# Editing a nanobody against an Fe-S cluster protector protein

The target was the Fe-S cluster protector protein from unclassified Acidobacteriota.

Target sequence: MPQCRRCGKAGDSPPPHRIPFPPEVKEKVASSVCAECWREWEDMEVKVINEYRLNFLDPDHRAMLQRACLEYLNLQA

Starting nanobody, numbered sequentially along its chain: QVQLVESGGGMVQPGGSLRLSCAASGFAVYYLYMSWVRRAPGKGPEWVSTIAARNGGTSYADSVKGRFTISRDNAKNTLYLQMNSLKPEDTALYYCTATNYDDSFKDDIDSTYWGQGTQVTVSS

The predicted pose of the binder on its target:
């Protein structure tokens, strides 16, 4: 991709298989951020899950993770 | 389709250890957020631990942190829960779960798959 929305650099897109989110979010990430910034989110995701004690039985916790991802990657509307 | 089969439960004395296994089929354990959930007699579900899709980041309920370890073996497609320093309050039916985050088109917020559970009993 020519310009990552998070870091502003050109870079490879993340492989879609590594984006474990719904298709709309997956497409936005794959078209808008570089693979390096996606790997940085993956490290941050671990911290978010631990800090908020995310319980994937709770749909509000699942939605929180998606919002945190979009905010971190500068992809919020 | 998606199946989760737990094993490794049993009776153990306080302070003992058990390792639970969850054999998965119909998906790769690497692709889904996977959790252990337990139900003590007469109680609702209590979340125990989660391992994140892909990166494998882990989280634990305060009641088990430092005693339990969640892990997975991608080659065997199996999730584990190592339980050490077991206490009577850990007595419960332990379920393996997998959450499919990709279900937003179905608007199915309950796309969580459950095994049948394996019983852990901690008593003197």
């Amino acid at each position: 991709m020519p310009q990552c929305r998070r870091c502003g650099k050109a870079g490879d897109s993340p492989p879609p298989h590594r984006i474990p989110f719904p298709p709309e979010v997956k497409e936005k990430v794959a078209s808008s951020v570089c693979a390096e910034c996606w790997r940085e989110w993956e490290d941050m995701e671990v911290k978010v899950i631990n800090e908020y004690r995310l319980n994937f039985l709770d749909p509000d916790h699942r939605a929180m993770l998606q919002r945190a991802c979009l905010e971190y990657l500068n992809l919020q509307a | 389709q998606v199946q989760l089969v737990e094993s490794g439960g049993g009776m153990v004395q306080p302070g003992g250890s058990l390792r639970l296994s969850c054999a998965a089929s119909g998906f790769a354990v690497y692709y889904l957020y996977m959790s252990w959930v337990r139900r003590a007699p007469g109680k609702g579900p209590e979340w125990v631990s989660t391992i994140a899709a892909r990166n494998g980041g882990t989280s634990y309920a305060d009641s088990v942190k430092g005693r339990f370890t969640i892990s997975r073996d991608n080659a065997k497609n199996t999730l584990y829960l190592q339980m050490n320093s077991l206490k009577p309050e850990d007595t419960a039916l332990y379920y393996c779960t997998a959450t499919n985050y990709d279900d937003s088109f179905k608007d199915d917020i309950d796309s969580t798959y459950w095994g049948q559970g394996t019983q852990v009993t901690v008593s003197s």

All structures and binding outcomes here were computed, and none was measured.

## Position 33 in CDR1

The first design, Tyr33→Leu + Thr112→Pro, was a poorer predicted binder than the starting nanobody. It removed an aromatic ring from CDR1 and put a rigid residue into CDR3. Neither nanobody could be placed reliably on the target, so contacts offered no explanation.

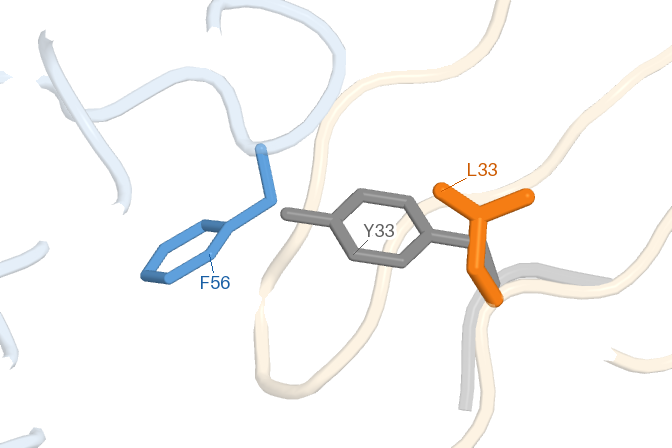
Tyr33→Leu near target Phe56, with the old binder overlaid on the new pose, the old side chain gray, the new one orange and the target blue. These views use one predicted model apiece and draw its polar contacts as dashes; the description keeps to bonds found in a majority of the models.

Tyr33→Met + Arg54→Asp also weakened predicted binding. The ring gave way to a flexible side chain and a CDR2 charge was reversed, but the pose remained uncertain. The starting nanobody stayed the working design.

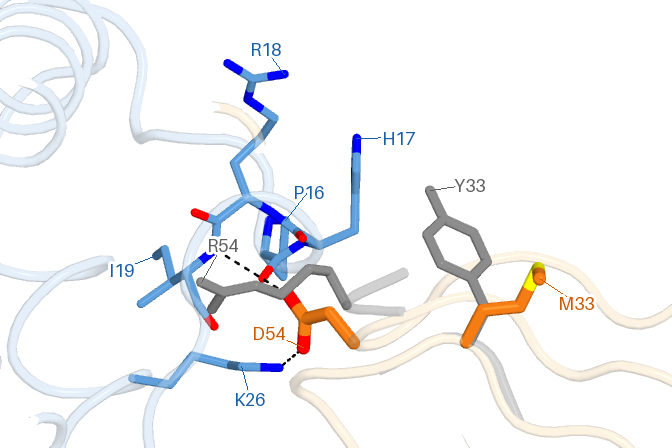
Tyr33→Met + Arg54→Asp near target His17, Arg18 and Lys26, with the old binder overlaid on the new pose.

## CDR2, CDR3 and the surface around target Pro20 and Phe56

With Arg54→Tyr + Thr99→Ile, predicted binding was much stronger, and both edits entered the working design. A confident pose emerged, in which binder Tyr54 hydrogen-bonded to the backbone of target His17 and lay against Arg18 and Pro20. In CDR3, Ile99 rested on target Phe56 and Arg62. Tyrosine may have suited an arginine neighbour better than another positive charge, and isoleucine offered Phe56 a nonpolar partner, though this comparison could not separate their effects.

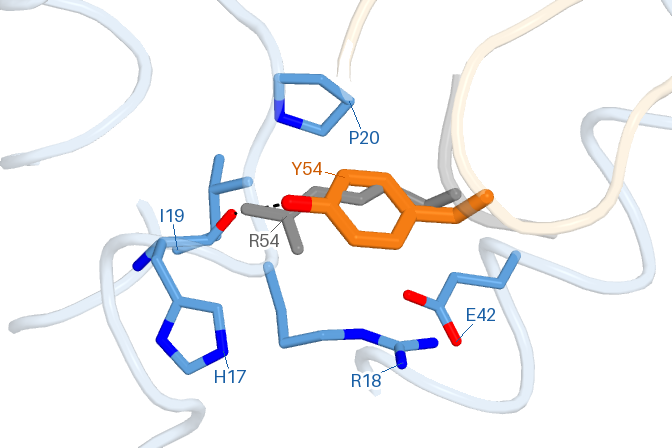
Arg54→Tyr beside target His17, Arg18 and Pro20.

Tyr33→Ile + Ala53→Tyr gave a far poorer predicted binder, with no reliable pose. In the working design, Tyr33 had nestled among target Pro20, Phe21, Phe56 and Leu65 while hydrogen-bonding to Glu45, and binder Ala53 had also met Pro20. Losing the ring and hydroxyl, crowding the alanine's site, or both could have been responsible.

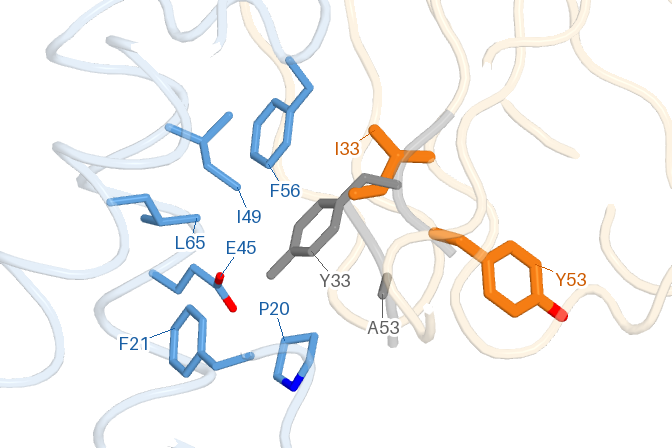
Tyr33→Ile + Ala53→Tyr among target Pro20, Phe21, Glu45 and Phe56.

Thr97→Tyr + Asp108→Ile, both in CDR3, made predicted binding much weaker and the pose uncertain. Binder Thr97 had only grazed target Leu57, while Asp108 had hydrogen-bonded through its backbone to target Arg62. Those contacts did not explain so large a loss.

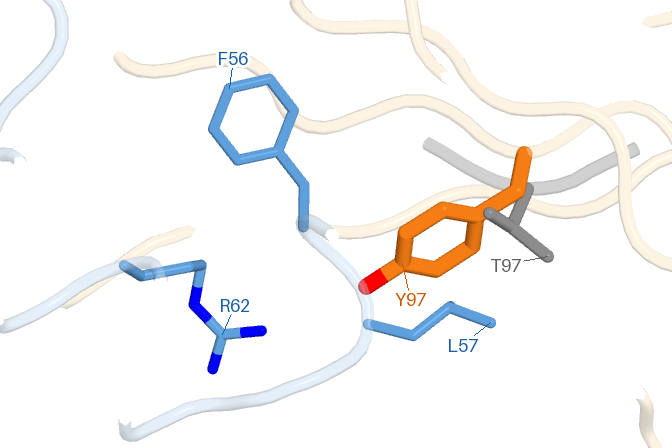
Thr97→Tyr near target Phe56, Leu57 and Arg62.

## Positions 54 and 55 in CDR2

The Tyr54→His + Thr58→Phe design was expected to be a weaker binder. Histidine still lay against target Arg18 and Pro20, but its hydrogen bond moved from the backbone of His17 to that of Arg18, and binder Asn55 stopped packing against target Glu42. Phe58 merely brushed target Ile49 and Asn50, as threonine had, so its ring apparently added little.

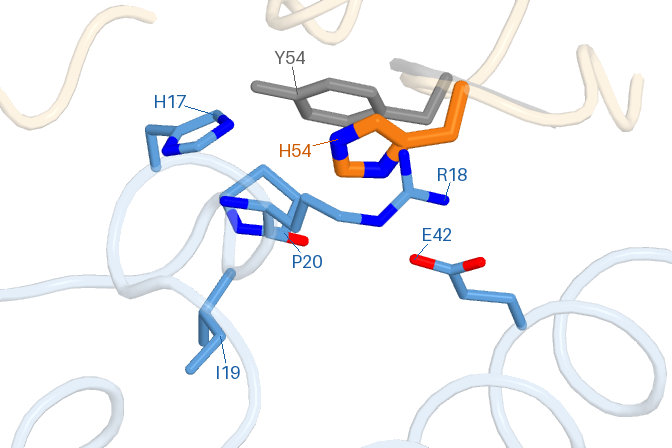
Tyr54→His beside target His17, Arg18 and Pro20.

Asn55→Thr produced a better predicted binder and was carried forward. Asparagine had leaned on target Glu42, hydrogen-bonding to its backbone and to Asp43. Threonine instead packed against Glu42 and Val46 and hydrogen-bonded to Glu45. Its methyl and hydroxyl probably suited this partly nonpolar, partly acidic helix, even though binder Tyr30 lost a hydrogen bond to target Arg18.

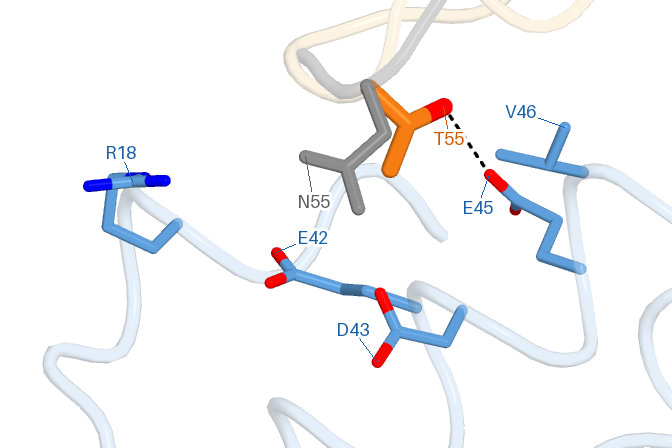
Asn55→Thr against target Glu42, Asp43, Glu45 and Val46.

## Around target Phe21 and Glu45

Tyr33→Leu, now on its own, left predicted binding much weaker. Tyrosine had touched target Pro20, Phe21, Glu45, Phe56 and Leu65, but leucine reached only Phe56 and could not hydrogen-bond to Glu45. Other contacts shifted too: binder Ile99 left target Phe56, while Ala52 moved against it. This isolated edit suggested that hydrophobicity alone could not replace tyrosine's reach and polar tip.

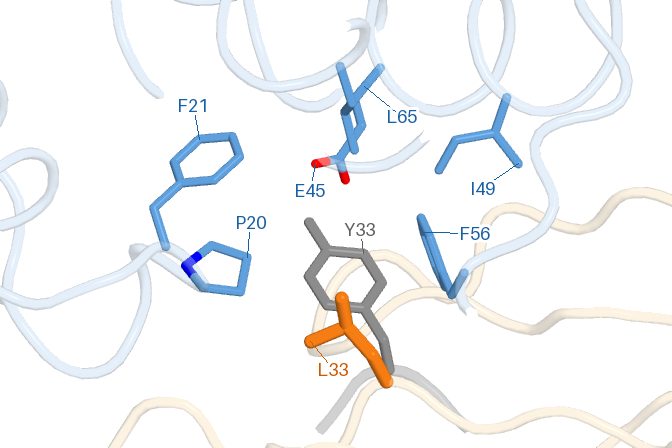
Tyr33→Leu among target Pro20, Phe21, Glu45, Phe56 and Leu65.

Tyr54→Gln + Tyr101→Ile was a far poorer predicted binder. Glutamine kept the bond to target His17 but lost Pro20. In CDR3, Tyr101 had covered target Phe21 and Pro22, whereas isoleucine met Pro20 instead. Despite new contacts elsewhere, the unedited binder Tyr33 lost Phe21 and Glu45, so part of the cost may have been indirect.

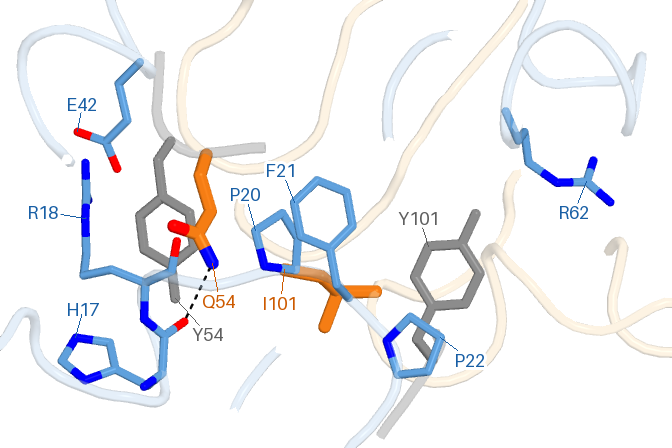
Tyr54→Gln + Tyr101→Ile near target His17, Pro20, Phe21 and Pro22.

After Tyr33→Thr + Ala52→Met, predicted binding was much weaker, and no dependable pose remained. Threonine has a hydroxyl but was probably too short to span the tyrosine's site. Binder Ala52 had only skimmed target Glu45 and Ile49, and methionine's own effect there could not be judged.

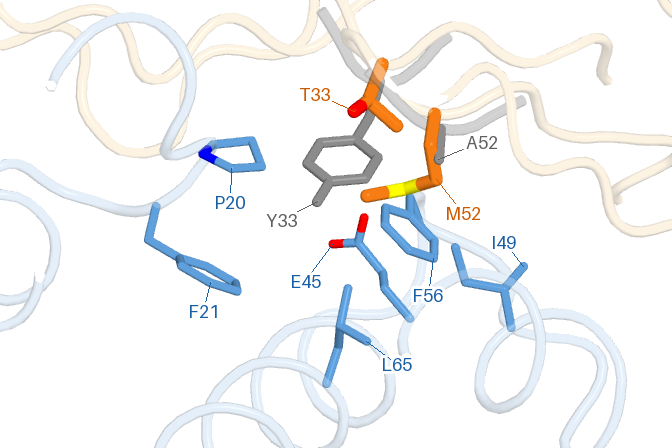
Tyr33→Thr + Ala52→Met near target Phe21, Glu45, Ile49 and Phe56.

Tyr54→Arg + Thr55→Asn, which restored two starting residues, gave a much poorer predicted binder. Arginine kept the bond to target His17 but lost Pro20 and set a positive charge beside Arg18. Asparagine hydrogen-bonded to target Glu45 and the Glu42 backbone, while binder Tyr33 lost its packing against Phe21 and Glu45. This design differed from the start only by Ile99 yet had a defined pose, suggesting that Ile99 helped to seat the nanobody.

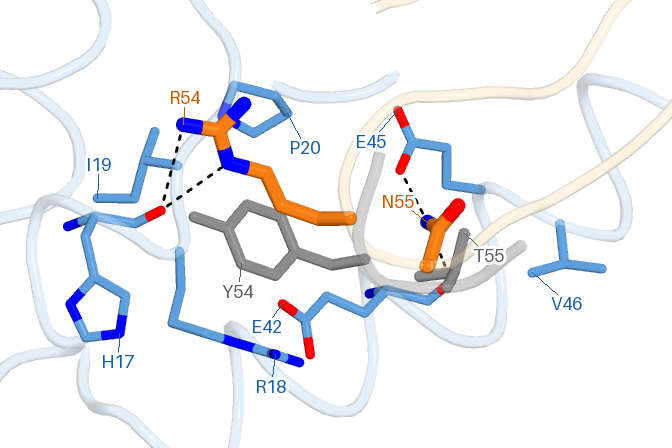
Tyr54→Arg + Thr55→Asn beside target Arg18, Pro20, Glu42 and Glu45.

Tyr30→Glu + Tyr101→Asp was expected to be a far weaker binder. Position 30 in CDR1 lost its faint touch on target Arg18, and Asp101 met target Pro20 in place of Phe21 and Pro22. Binder Tyr33 again lost Phe21 and Glu45. That pattern had accompanied both a nonpolar and an acidic residue at 101, hinting that the ring mattered, although neither edit was tested alone.

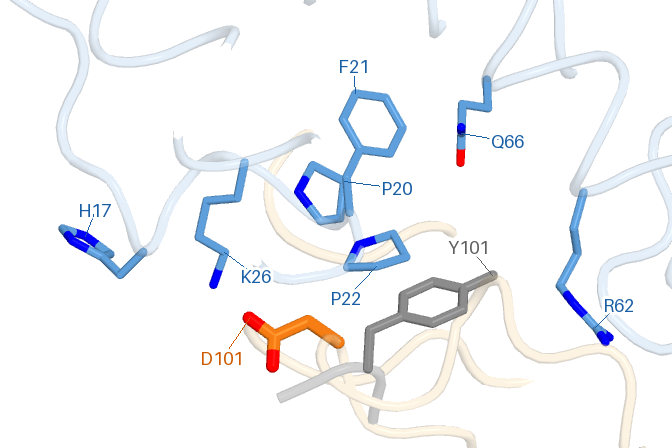
Tyr101→Asp near target Pro20, Phe21 and Pro22.

## CDR2 along the target helix from Glu42 to Asn50

Tyr54→Gly + Gly57→Leu weakened predicted binding greatly and left the pose unresolved. Glycine removed the side chain that had met target His17, Arg18 and Pro20. Leucine added bulk where binder Gly57 had lightly touched target Val46 and Ile49, possibly straining the loop.

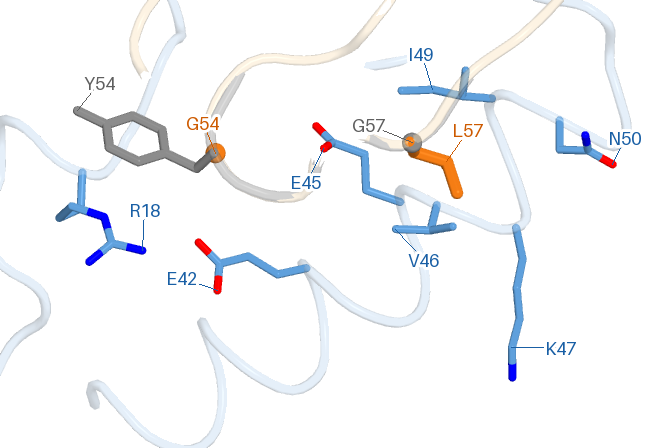
Tyr54→Gly + Gly57→Leu near target Arg18, Val46 and Ile49, with the variant overlaid on the earlier design's pose.

Thr55→Tyr made a far poorer predicted binder. The ring lay against target Arg39 and Glu42, giving up threonine's Val46 contact and Glu45 hydrogen bond, and binder Tyr54 came away from target Pro20. Tyrosine was probably too long to use the helix surface as threonine had.

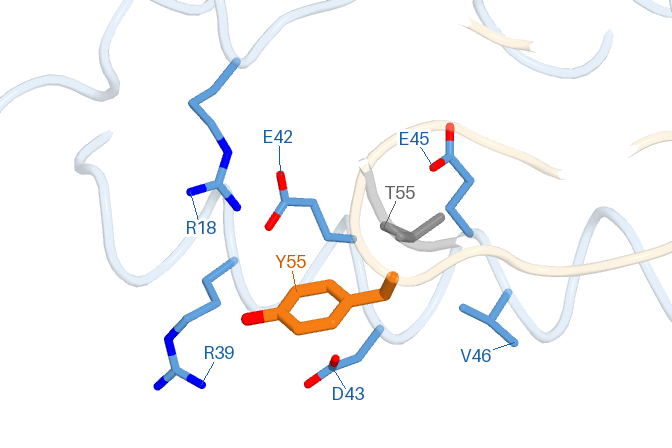
Thr55→Tyr beside target Arg39, Glu42, Glu45 and Val46.

Ala52→Leu + Thr112→Leu strengthened predicted binding, and both edits joined the working design. Leu52 packed against target Glu45, Val46 and Ile49, a surface alanine had scarcely reached, while Leu112 only grazed target Leu57 and Arg62. Binder Tyr101 gained a hydrogen bond to target Gln66, and the backbones of binder Thr58 and Ile109 bonded to target Asn50 and Arg62, respectively. Some packing disappeared, including that of binder Tyr33 on Leu65 and Tyr54 on Pro20. Filling the gap at 52 was a plausible explanation, but neither leucine was tested separately.

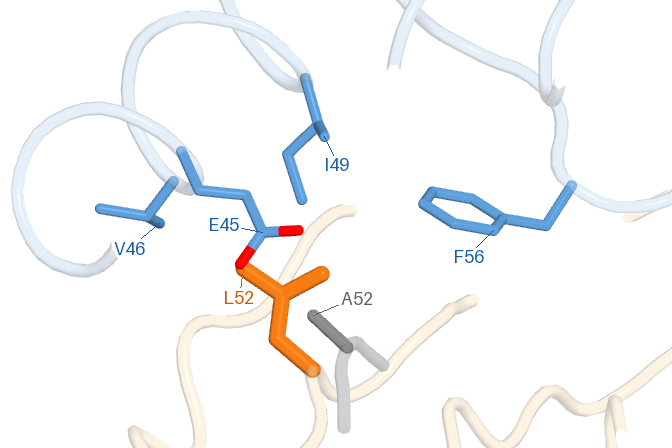
Ala52→Leu against target Glu45, Val46 and Ile49.

With Tyr54→His + Gly57→Thr, the nanobody was expected to be a much weaker binder and could no longer be placed confidently. Tyr54 had engaged target His17 and Arg18, and Gly57 had just reached Val46. The earlier His54 design had suffered less, so replacing glycine may have added to the cost, though the surrounding sequence also differed.

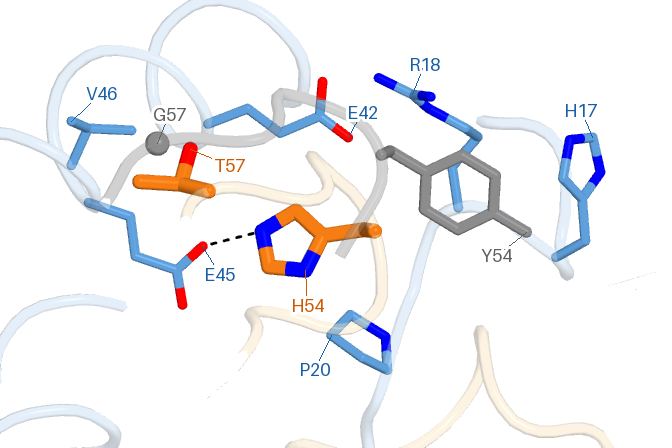
Tyr54→His + Gly57→Thr near target His17, Arg18 and Val46.

## The target surface from Phe56 to Arg62

Phe105→Asp + Ile109→Pro left predicted binding essentially unchanged, and the edits were not kept. Neither residue at 105 made lasting contact with the target. Proline lost isoleucine's packing against target Pro59 and its backbone bond to Arg62, suggesting that these CDR3 contacts were dispensable.

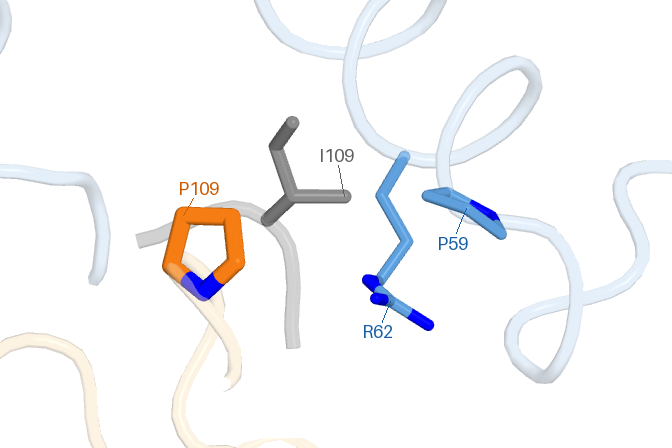
Ile109→Pro near target Pro59 and Arg62.

Ala53→Ile + Asp110→Gln yielded a much poorer predicted binder. Gln110 packed against and hydrogen-bonded to target Arg62, which aspartate had hardly touched. However, position 53 lost target Pro20, binder Tyr33 lost Phe21, and Tyr54 lost its bond to His17. The branched side chain at 53 may have disturbed more than the new Arg62 contact could repay.

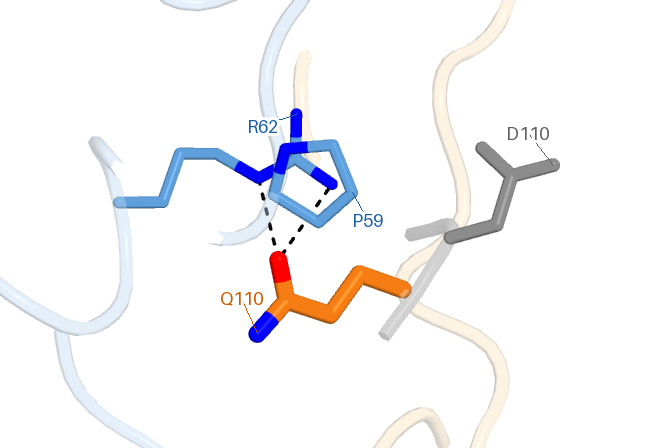
Asp110→Gln near target Pro59 and Arg62.

For Thr50→Ile + Ser111→Trp, predicted binding was weaker. Ile50 in CDR2 rested on target Phe56 as threonine had, while Trp111 found no stable contact where serine had brushed Arg62. Binder Tyr101 lost its bond to target Gln66, and Ser59 traded packing against target Ile49 for a hydrogen bond to Asn50. The added nonpolar bulk apparently found no new partner.

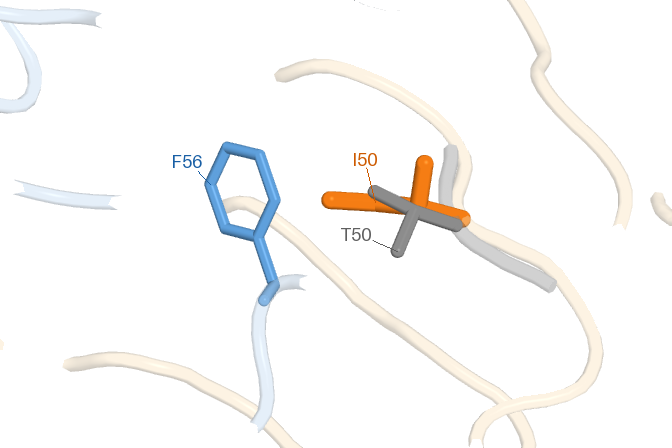
Thr50→Ile against target Phe56.

## The whole interface

The best design overall carried Ala52→Leu + Arg54→Tyr + Asn55→Thr + Thr99→Ile + Thr112→Leu. It was a far better predicted binder than the start and had a confidently modelled interface.

Final sequence: QVQLVESGGGMVQPGGSLRLSCAASGFAVYYLYMSWVRRAPGKGPEWVSTILAYTGGTSYADSVKGRFTISRDNAKNTLYLQMNSLKPEDTALYYCTAINYDDSFKDDIDSLYWGQGTQVTVSS

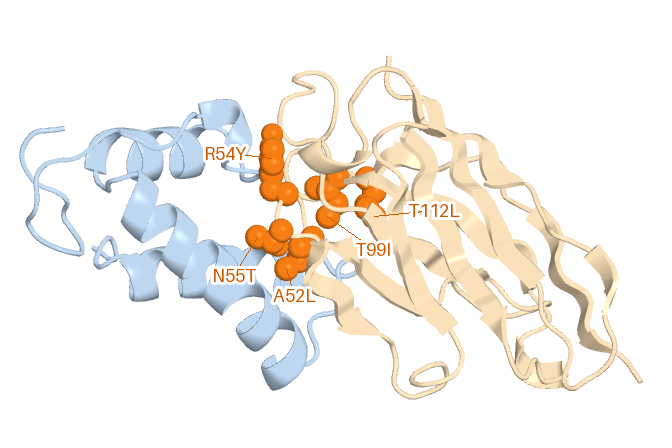
The final complex, with the target pale blue, the binder pale orange and side chains that differ from the start as orange spheres.

The predictions favored tyrosines at three binder positions: 33 among target Pro20, Phe21, Glu45 and Phe56; 54 against His17 and Arg18; and 101 over Pro20 to Pro22. Each combined ring packing with a hydrogen bond. Along the target's Glu42 helix, they favored compact threonine at 55 and leucine at 52, with nonpolar Ile99 nearby on target Phe56. Only the preferences at 33 and 55 were shown by single edits.

Unedited binder residues completed the modelled interface. Framework Val37, Pro45 and Trp114 surrounded target Leu57, while Asp62 and Asp102 formed salt bridges with target Arg53 and Lys26, respectively.

The predictions argued against replacing the three tyrosines or placing a large ring at 55. Less certainly, since the evidence came from paired edits, they favored keeping binder Ala53, Gly57 and Thr97 small and avoiding bulk with no target surface to rest on.